The target is an addiction module antidote protein from Armatimonas sp., or possibly one domain of it. Its binding site is mostly helical, with some loop residues, and mixes aromatic and aliphatic side chains with many acidic ones.

Target sequence: MLKDFRASFAPLLSDPEFQREFLAALYEEKGAEGIFEGLREIATATKKMPEIAESAGVARTSLYRSLSLGGNPNFKTVRAALNTLGMDFAIVPKKAA

Starting design, a 91-residue minibinder: MSEEEERRLKRLRNRIAILLMITPPEIYAEVMGDERVSRRISELMEVPEEVKENPEKGQEVLGKILLEAIKELPEEDLRIFLEVLERKRRR

Computed backbone of the complex, before any changes:
């Protein structure tokens, strides 16, 4: 719940290193829901929702809703968002975190 | 300033900013209640009177103040800020 930070955070949310660290922290804190929230925040701040929606093959309103609280984006949508931002998944041992 | 020193400072600021973004707003008042943190922030920037008097009421404004402070604080104060923030988050 950090709405007053969004305008102040825009430069940071445009930085790839910050994006990776932000998503990692949200994942650690909230699991999958954290990734959805983080992608929504980054995509909003960087104005990349349209590009991600195109890459994922979904409408922009559907993308936004799926990344919002209670949403459940499919795996291909999440990967398209990450790929658009220059990131991807890596498979690691569960206990190696 | 060396490249390594710049990266260290950037990572420290990023860490604090990220923690602020994912921390429940009620924790902000607890962070601002720490004497070391509140005194240093008050020296660097204007803190609205209503936030000073009722930190719990101005959580949204307080969060913005804390975020702006990390852009201004020297490294020593950032480390104190991070320590306090991490402690308050643990409860």
């Amino acid at each position: 719940m950090l709405k007053d930070f969004r305008a102040s955070f825009a430069p940071l949310l445009s930085d790839p290193e910050f994006q990776r660290e932000f998503l990692a922290a949200l994942y650690e804190e909230k699991g999958a829901e954290g990734i959805f929230e983080g992608l929504r925040e980054i995509a909003t701040a960087t104005k990349k929702m349209p590009e991600i929606a195109e890459s994922a093959g979904v409408a922009r309103t559907s993308l936004y809703r799926s990344l919002s609280l209670g949403g459940n984006p499919n795996f291909k949508t999440v990967r398209a968002a990450l790929n658009t931002l220059g990131m991807d998944f890596a498979i690691v041992p569960k206990k190696a975190a | 300033m060396s490249e390594e020193e710049e990266r260290r400072l950037k990572r420290l600021r990023n860490r604090i900013a990220i923690l602020l973004m994912i921390t429940p707003p009620e924790i902000y008042a607890e962070v601002m209640g720490d004497e070391r943190v509140s005194r240093r922030i008050s020296e660097l920037m204007e803190v609205p009177e209503e936030v000073k008097e009722n930190p719990e009421k101005g959580q949204e404004v307080l969060g913005k103040i804390l975020l702006e402070a990390i852009k201004e604080l020297p490294e020593e104060d950032l480390r104190i800020f991070l320590e306090v923030l991490e402690r308050k988050r643990r409860r």

All structures and binding effects here are computed rather than measured, so they may be mistaken.

In the starting model, the binder's first helix lays A17, I18, M21 and I22 against a hydrophobic patch formed by target F9, L13, F18, F22 and L26. On the same helix, K10 forms salt bridges with target D15 and E17, and N14 hydrogen bonds to target E21. Elsewhere on the binder, Y28 touches target F5, L67 rests against target S8 and F9, and R89 pairs with target E29. Each mutant is built on the current lead, the best design so far, and compared with it. Mutations always refer to the binder.

With I22L in the first helix, predicted affinity is higher. Both isoleucine and leucine touch target L26, but leucine branches farther from the backbone and generally suits a helix better. Contacts also appear between binder K10 and target E17, binder N14 and target E21, and binder K64 and target D4, suggesting that the whole binder settles more snugly. This mutant becomes the current lead.

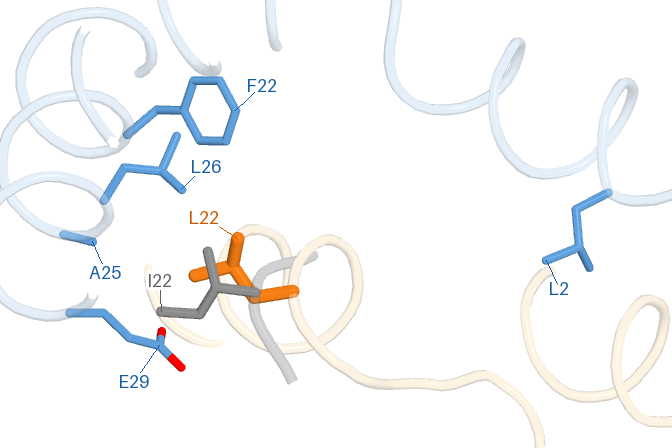
I22L near target F22, A25, L26 and E29, with the old side chain in gray, the new one in orange and target residues in blue. Only one of the repeated predictions is pictured each time, with dashes for its possible hydrogen bonds; the discussion ignores those that don't recur across predictions.

Combining K10R, R11E and N14Y makes the modelled interaction much weaker. Arginine at 10 keeps the salt bridge to target E17 but not the one to D15. Tyrosine at 14 hydrogen bonds to target D15 instead of E21, and position 11, which only grazed the target, loses touch. Binder K64 also leaves target D4 and F5. Turning a positive charge negative beside an acidic surface may add to the cost, but the three effects cannot be separated.

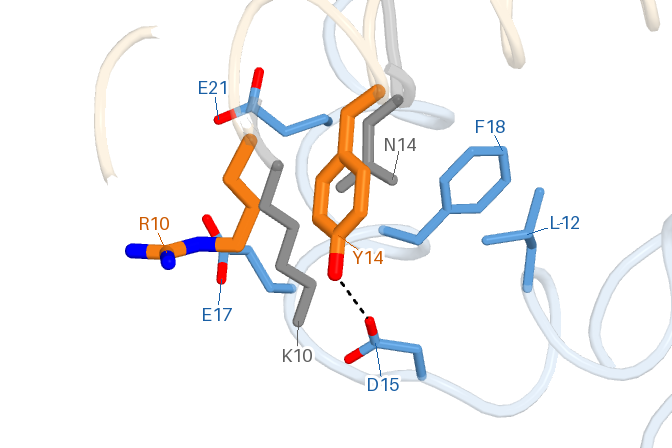
N14Y and K10R beside target D15, E17, F18 and E21.

The predicted effect of A17T, I18V and M21E together is strongly negative. Threonine adds a contact with target F9, and valine keeps the partners that isoleucine had. Glutamate at 21 forms a salt bridge with target R6 but gives up methionine's contacts with L13, F18 and F22, and the hydrogen bond from binder N14 disappears. A charge in a hydrophobic patch is a plausible culprit, since stripping water from it is costly, though it is not tested alone.

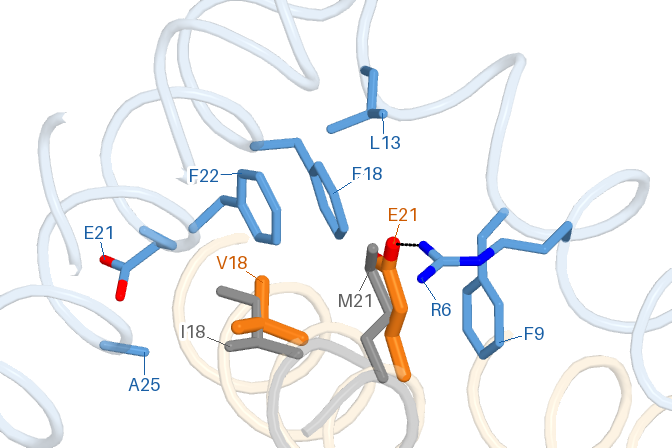
M21E and I18V among target R6, F9, L13, F18 and F22.

A mutant carrying N14I, L22G and L67F is predicted to be severely damaging. The model cannot place this binder on the target with confidence, so there are no new contacts to interpret. On chemical grounds, isoleucine cannot make asparagine's hydrogen bond to target E21, while glycine removes the side chain that met target L26 and tends to destabilize a helix.

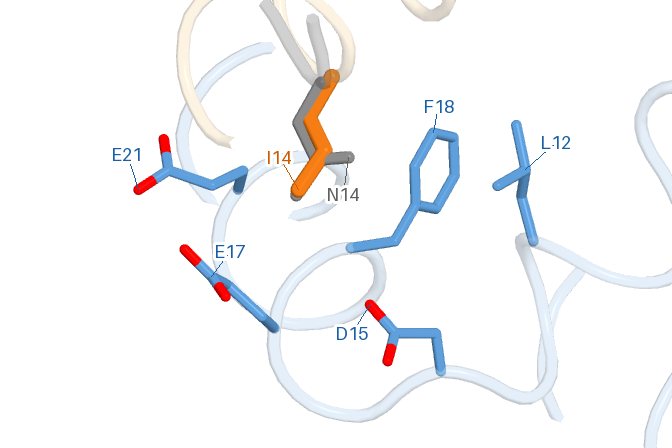
N14I with target D15, E17, F18 and E21.

On its own, L67F leaves predicted affinity about the same. In the fifth helix, phenylalanine keeps leucine's contacts with target S8 and F9 and also reaches L12, while binder K64 loses target F5. There seems to be room for a ring here, but no reward for it. This points to the other two mutations, or to the combination, as the trouble in the previous mutant. The current lead keeps L67.

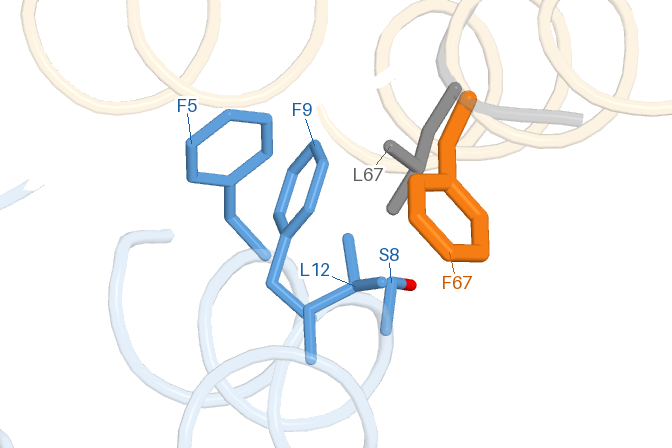
L67F next to target F5, S8, F9 and L12.

A17M makes the modelled interaction weaker. Alanine sits directly against target F18, whereas methionine loses that contact and meets L12 instead. The longer side chain probably cannot fit where the methyl group does and has to turn aside. Extra hydrophobic bulk helps only where there is space to receive it.

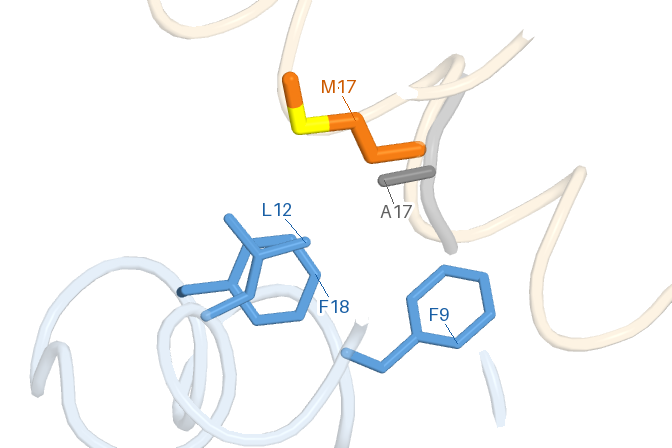
A17M near target F9, L12 and F18.

M21Y is predicted to be advantageous. Methionine touches target F9, L13, F18 and F22 and has a backbone hydrogen bond with R6. Tyrosine keeps F9 and F22, trades the rest for L26, E37 and E41, and hydrogen bonds to E37. Its two-part character probably explains the gain: the ring stays against hydrophobic residues while the hydroxyl can serve the acidic ones beyond them. The mutant, with Y21 and L22, is now the current lead.

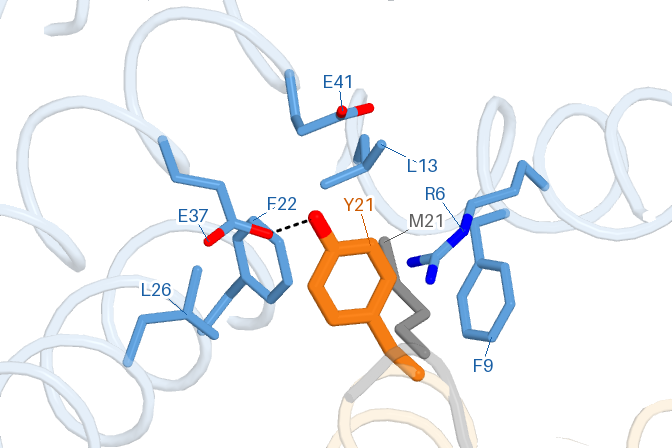
M21Y amid target F9, F22, L26, E37 and E41.

Predicted affinity is lower when Y21M is combined with V31I and K64E. Methionine returns to its former hydrophobic partners and loses target E37 and E41. Position 31, in the second helix, has no lasting target contact with either side chain. Glutamate at 64 leaves target D4 and F5 and only brushes S8, and binder L67 also loses F5. Undoing the tyrosine could be enough to explain the drop, although repulsion from target D4 may contribute.

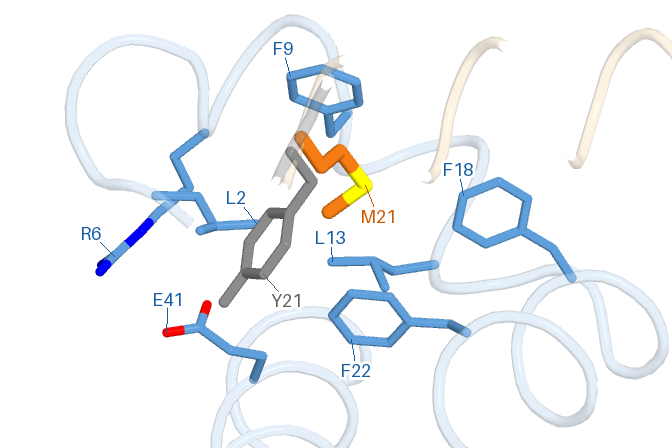
Y21M with target F9, L13, F18, F22 and E41.

For E60D, in the fifth helix, the predicted effect is neutral. Glutamate lies close to the like charge of target D4, and the shorter aspartate avoids this and touches target F5. Apparently that is too small a change to matter in this setting, and the mutation is not kept.

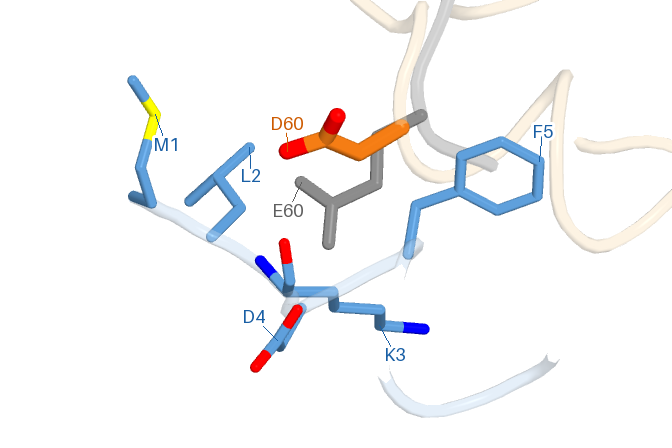
E60D beside target L2, K3, D4 and F5.

Together, Y21M, L22I and L66I have a strongly negative predicted effect. Position 21 again loses target E37 and E41, and position 22 keeps target L26 but loses the contact with E29 that leucine has in the current lead. The binder shifts on the target: its I66 now touches F5, while its K64 and L67 leave that residue and L67 also leaves S8. Two mutations that each helped are reversed here, which likely accounts for much of the loss, but the share of L66I is unknown.

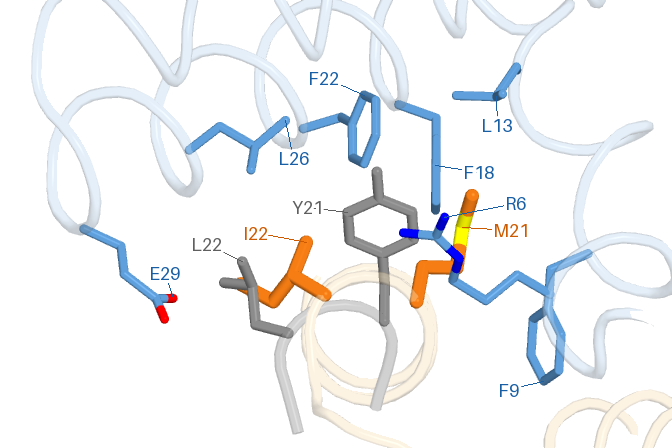
Y21M and L22I near target R6, F9, F22, L26 and E29.

M45Q is predicted to be tolerated, with no gain. The residue lies in a binder loop, and neither methionine nor glutamine makes a stable contact with the target, so little change is expected. The current lead stays as it is.

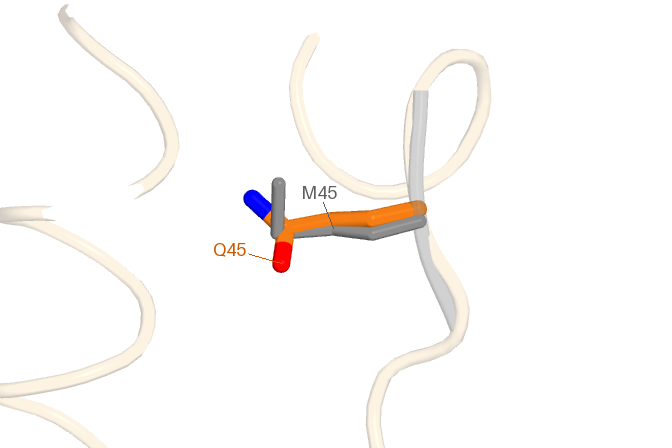
M45Q, with no target residue close enough to be drawn.

The modelled interaction gets weaker with I18F. Isoleucine fits against target F18, E21 and F22, whereas the ring keeps only F22 of these and extends toward A25 and L26. Binder L22 then loses its own contact with L26, which suggests that the ring crowds out a useful neighbor. Binder L20 and Y21 pick up target F5 as K64 loses it, but this does not make up the difference.

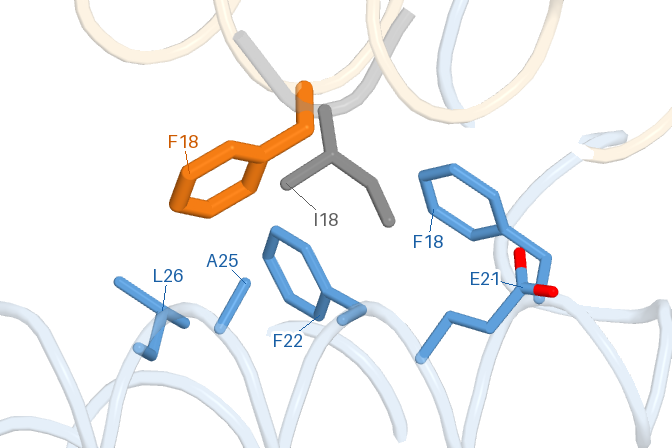
I18F against target F18, E21, F22, A25 and L26.

The triple mutation I18E, Y28E and R89Q lowers predicted affinity. Glutamate at 18 keeps isoleucine's partners and adds target A25, but puts a negative charge next to target E21. Glutamate at 28 loses tyrosine's contact with target F5, and glutamine at 89, in the sixth helix, cannot keep the salt bridge to target E29. Among smaller rearrangements, binder L20 and Y21 gain target F5. All three mutations make the binder more negative against an acidic site, a plausible shared cause.

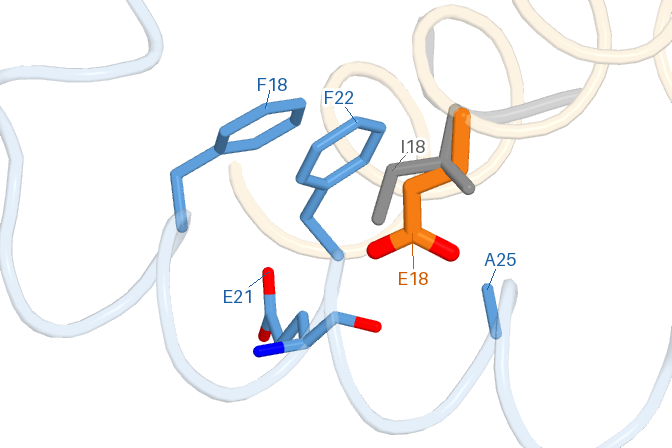
I18E among target F18, E21, F22 and A25.

K64T brings no real change in predicted affinity. Lysine lies against target D4 and F5, while threonine touches K3 and D4 and hydrogen bonds to the backbone of K3 and F5. Binder E68 gains a hydrogen bond to target S8, and binder L20 and Y21 meet target F5 as Y28 leaves it. New hydrogen bonds need not bring a net gain, perhaps because exposed groups already make similar ones with water. The current lead retains K64.

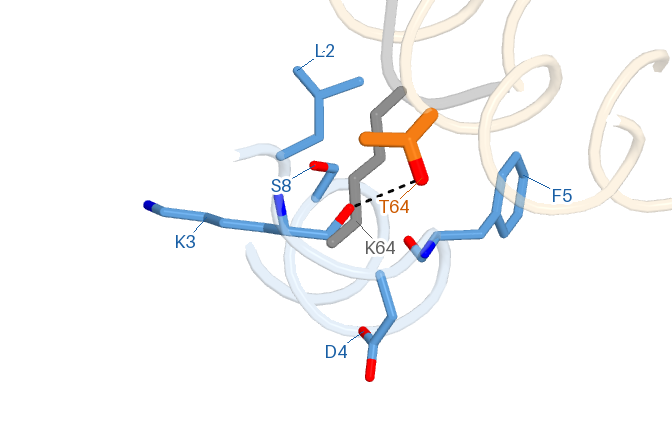
K64T beside target K3, D4, F5 and S8.

In the second helix, P25E has an essentially neutral predicted effect. Glutamate touches target L2 just as proline does, and target F5 exchanges binder K64 for L20 and Y21. This contact seems to depend little on the side chain, and the mutation is not carried forward.

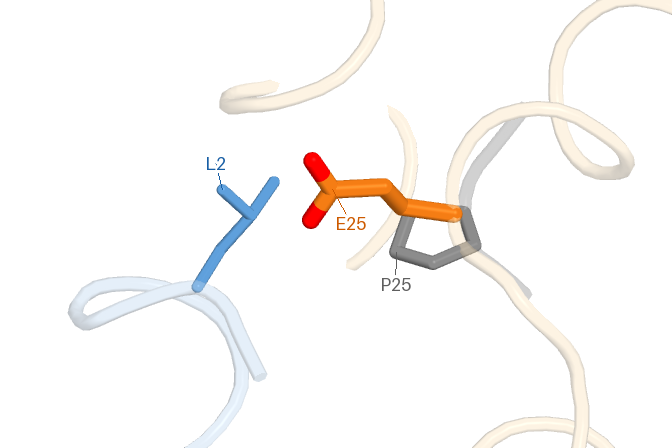
P25E next to target L2.

With G58H, E60D and V61P together, the predicted effect is positive. Aspartate at 60 now nestles against target L2, K3 and D4 and hydrogen bonds to the backbone of K3, D4 and F5, although it remains near the negative charge of D4. Histidine at 58, in the preceding loop, makes no lasting contact, and proline at 61 only skims target D4. Binder Y21 gains a hydrogen bond to target E41, and binder L20 meets target F5 as Y28 and K64 leave it.

Because E60D alone was neutral, the gain needs at least one of its companions. One possibility is that proline stiffens the start of the fifth helix and holds the aspartate toward the target backbone. All three mutations enter the current lead.

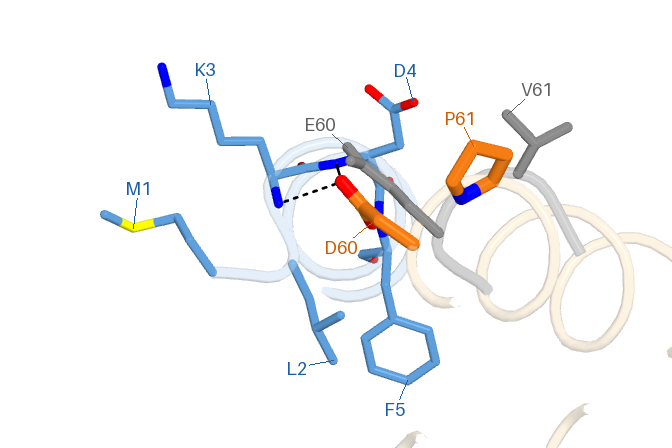
E60D and V61P alongside target L2, K3, D4 and F5.

A17H is predicted to be damaging. Histidine keeps the contact with target F18 and adds L12, and binder Y28 regains target F5, but binder Y21 loses its hydrogen bond to target E41. Both methionine and histidine thus fare worse than alanine, which suggests that the helix needs a small residue here to sit close to the target.

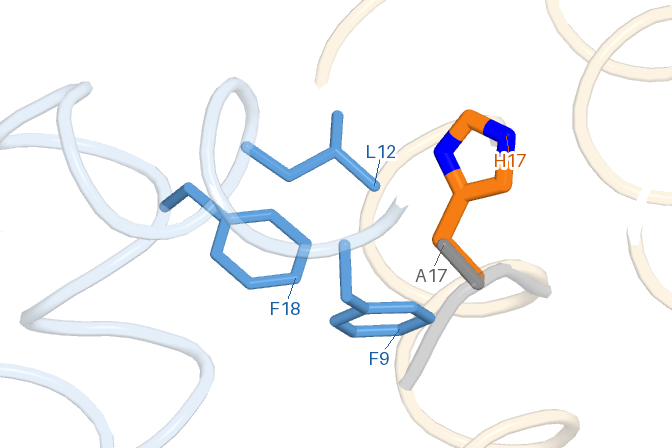
A17H near target F9, L12 and F18.

After N14F, the modelled interaction is about as strong as before. Phenylalanine gives up asparagine's hydrogen bond to target E21, keeps F18 and spreads over D15 and E17, while binder Y21 loses its hydrogen bond to target E41. Broader packing may offset the lost polar contacts. The result also cautions against blaming ring size alone for the earlier mutant containing N14Y. The current lead keeps N14.

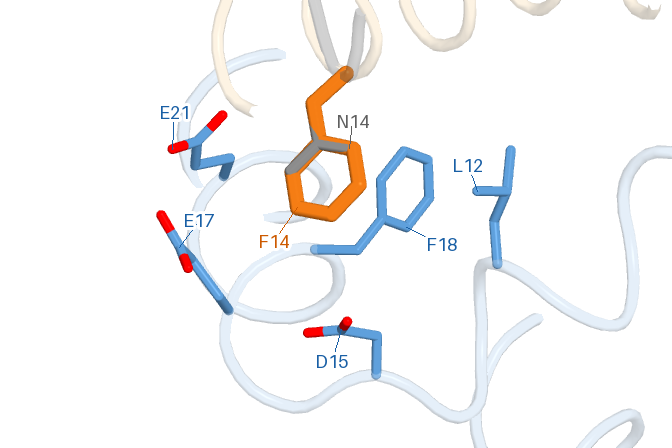
N14F with target D15, E17, F18 and E21.

Predicted affinity falls with K10M, I18L and R89K. Leucine at 18 has the same partners as isoleucine, and lysine at 89 preserves the salt bridge to target E29. Methionine at 10, however, loses the salt bridges to target D15 and E17, and binder Y21 comes away from target E41. The missing charge at 10 is the most obvious explanation, though the conservative changes may also play a part.

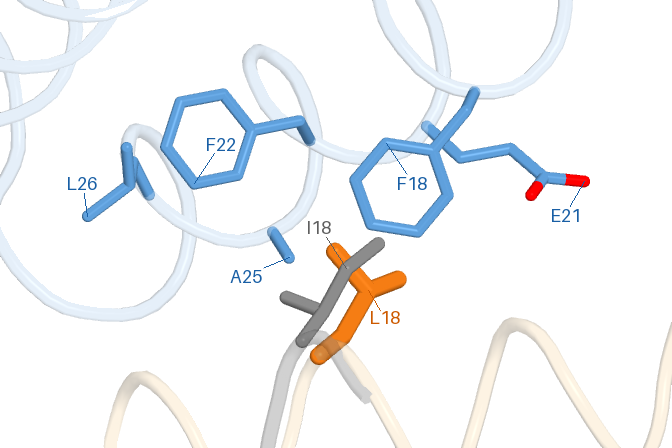
I18L among target F18, E21, F22 and A25.

The best design overall carries M21Y, I22L, G58H, E60D and V61P. Its interface is modelled with confidence, and its predicted affinity is much higher than that of the starting design.

Final sequence: MSEEEERRLKRLRNRIAILLYLTPPEIYAEVMGDERVSRRISELMEVPEEVKENPEKHQDPLGKILLEAIKELPEEDLRIFLEVLERKRRR

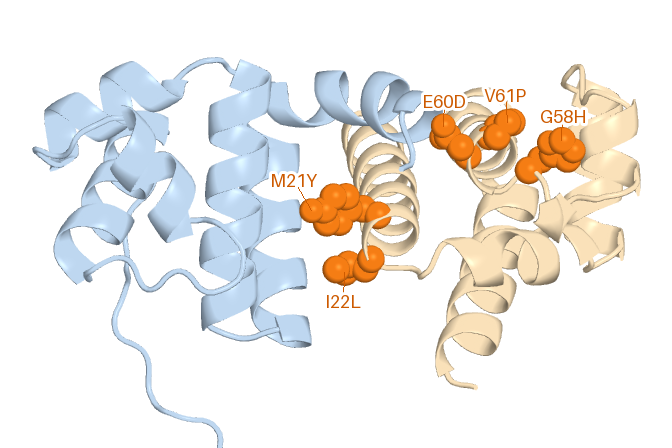
The whole final complex, with the target in pale blue, the binder in pale orange and the side chains that differ from the start as orange spheres.

Against this target, the predictions favor a binder whose first helix fits closely onto the hydrophobic patch. They prefer a small alanine at 17 against target F18, a medium-sized aliphatic residue such as isoleucine at 18, and leucine at 22 against target L26. At 21 they favor tyrosine, whose ring meets target F5, F9, F22 and L26 while its hydroxyl reaches E37 and E41.

Around that patch, the favored design has positive side chains at 10 and 89, facing target D15, E17 and E29, though these positions were changed only in combinations. Aspartate at 60, accompanied by H58 and P61, holds the backbone near the target's N-terminus. There is more freedom at binder positions 14 and 67, which accept phenylalanine, and at 25, 45 and 64, where the single mutations tried make little predicted difference.

The predictions argue against bulk at 17, a ring at 18 and a return to methionine at 21. With less certainty, since the evidence comes from combined mutations, they also disfavor glycine at 22, acidic residues at 18 or 21, and the loss of positive charges that pair with the target's acidic rim.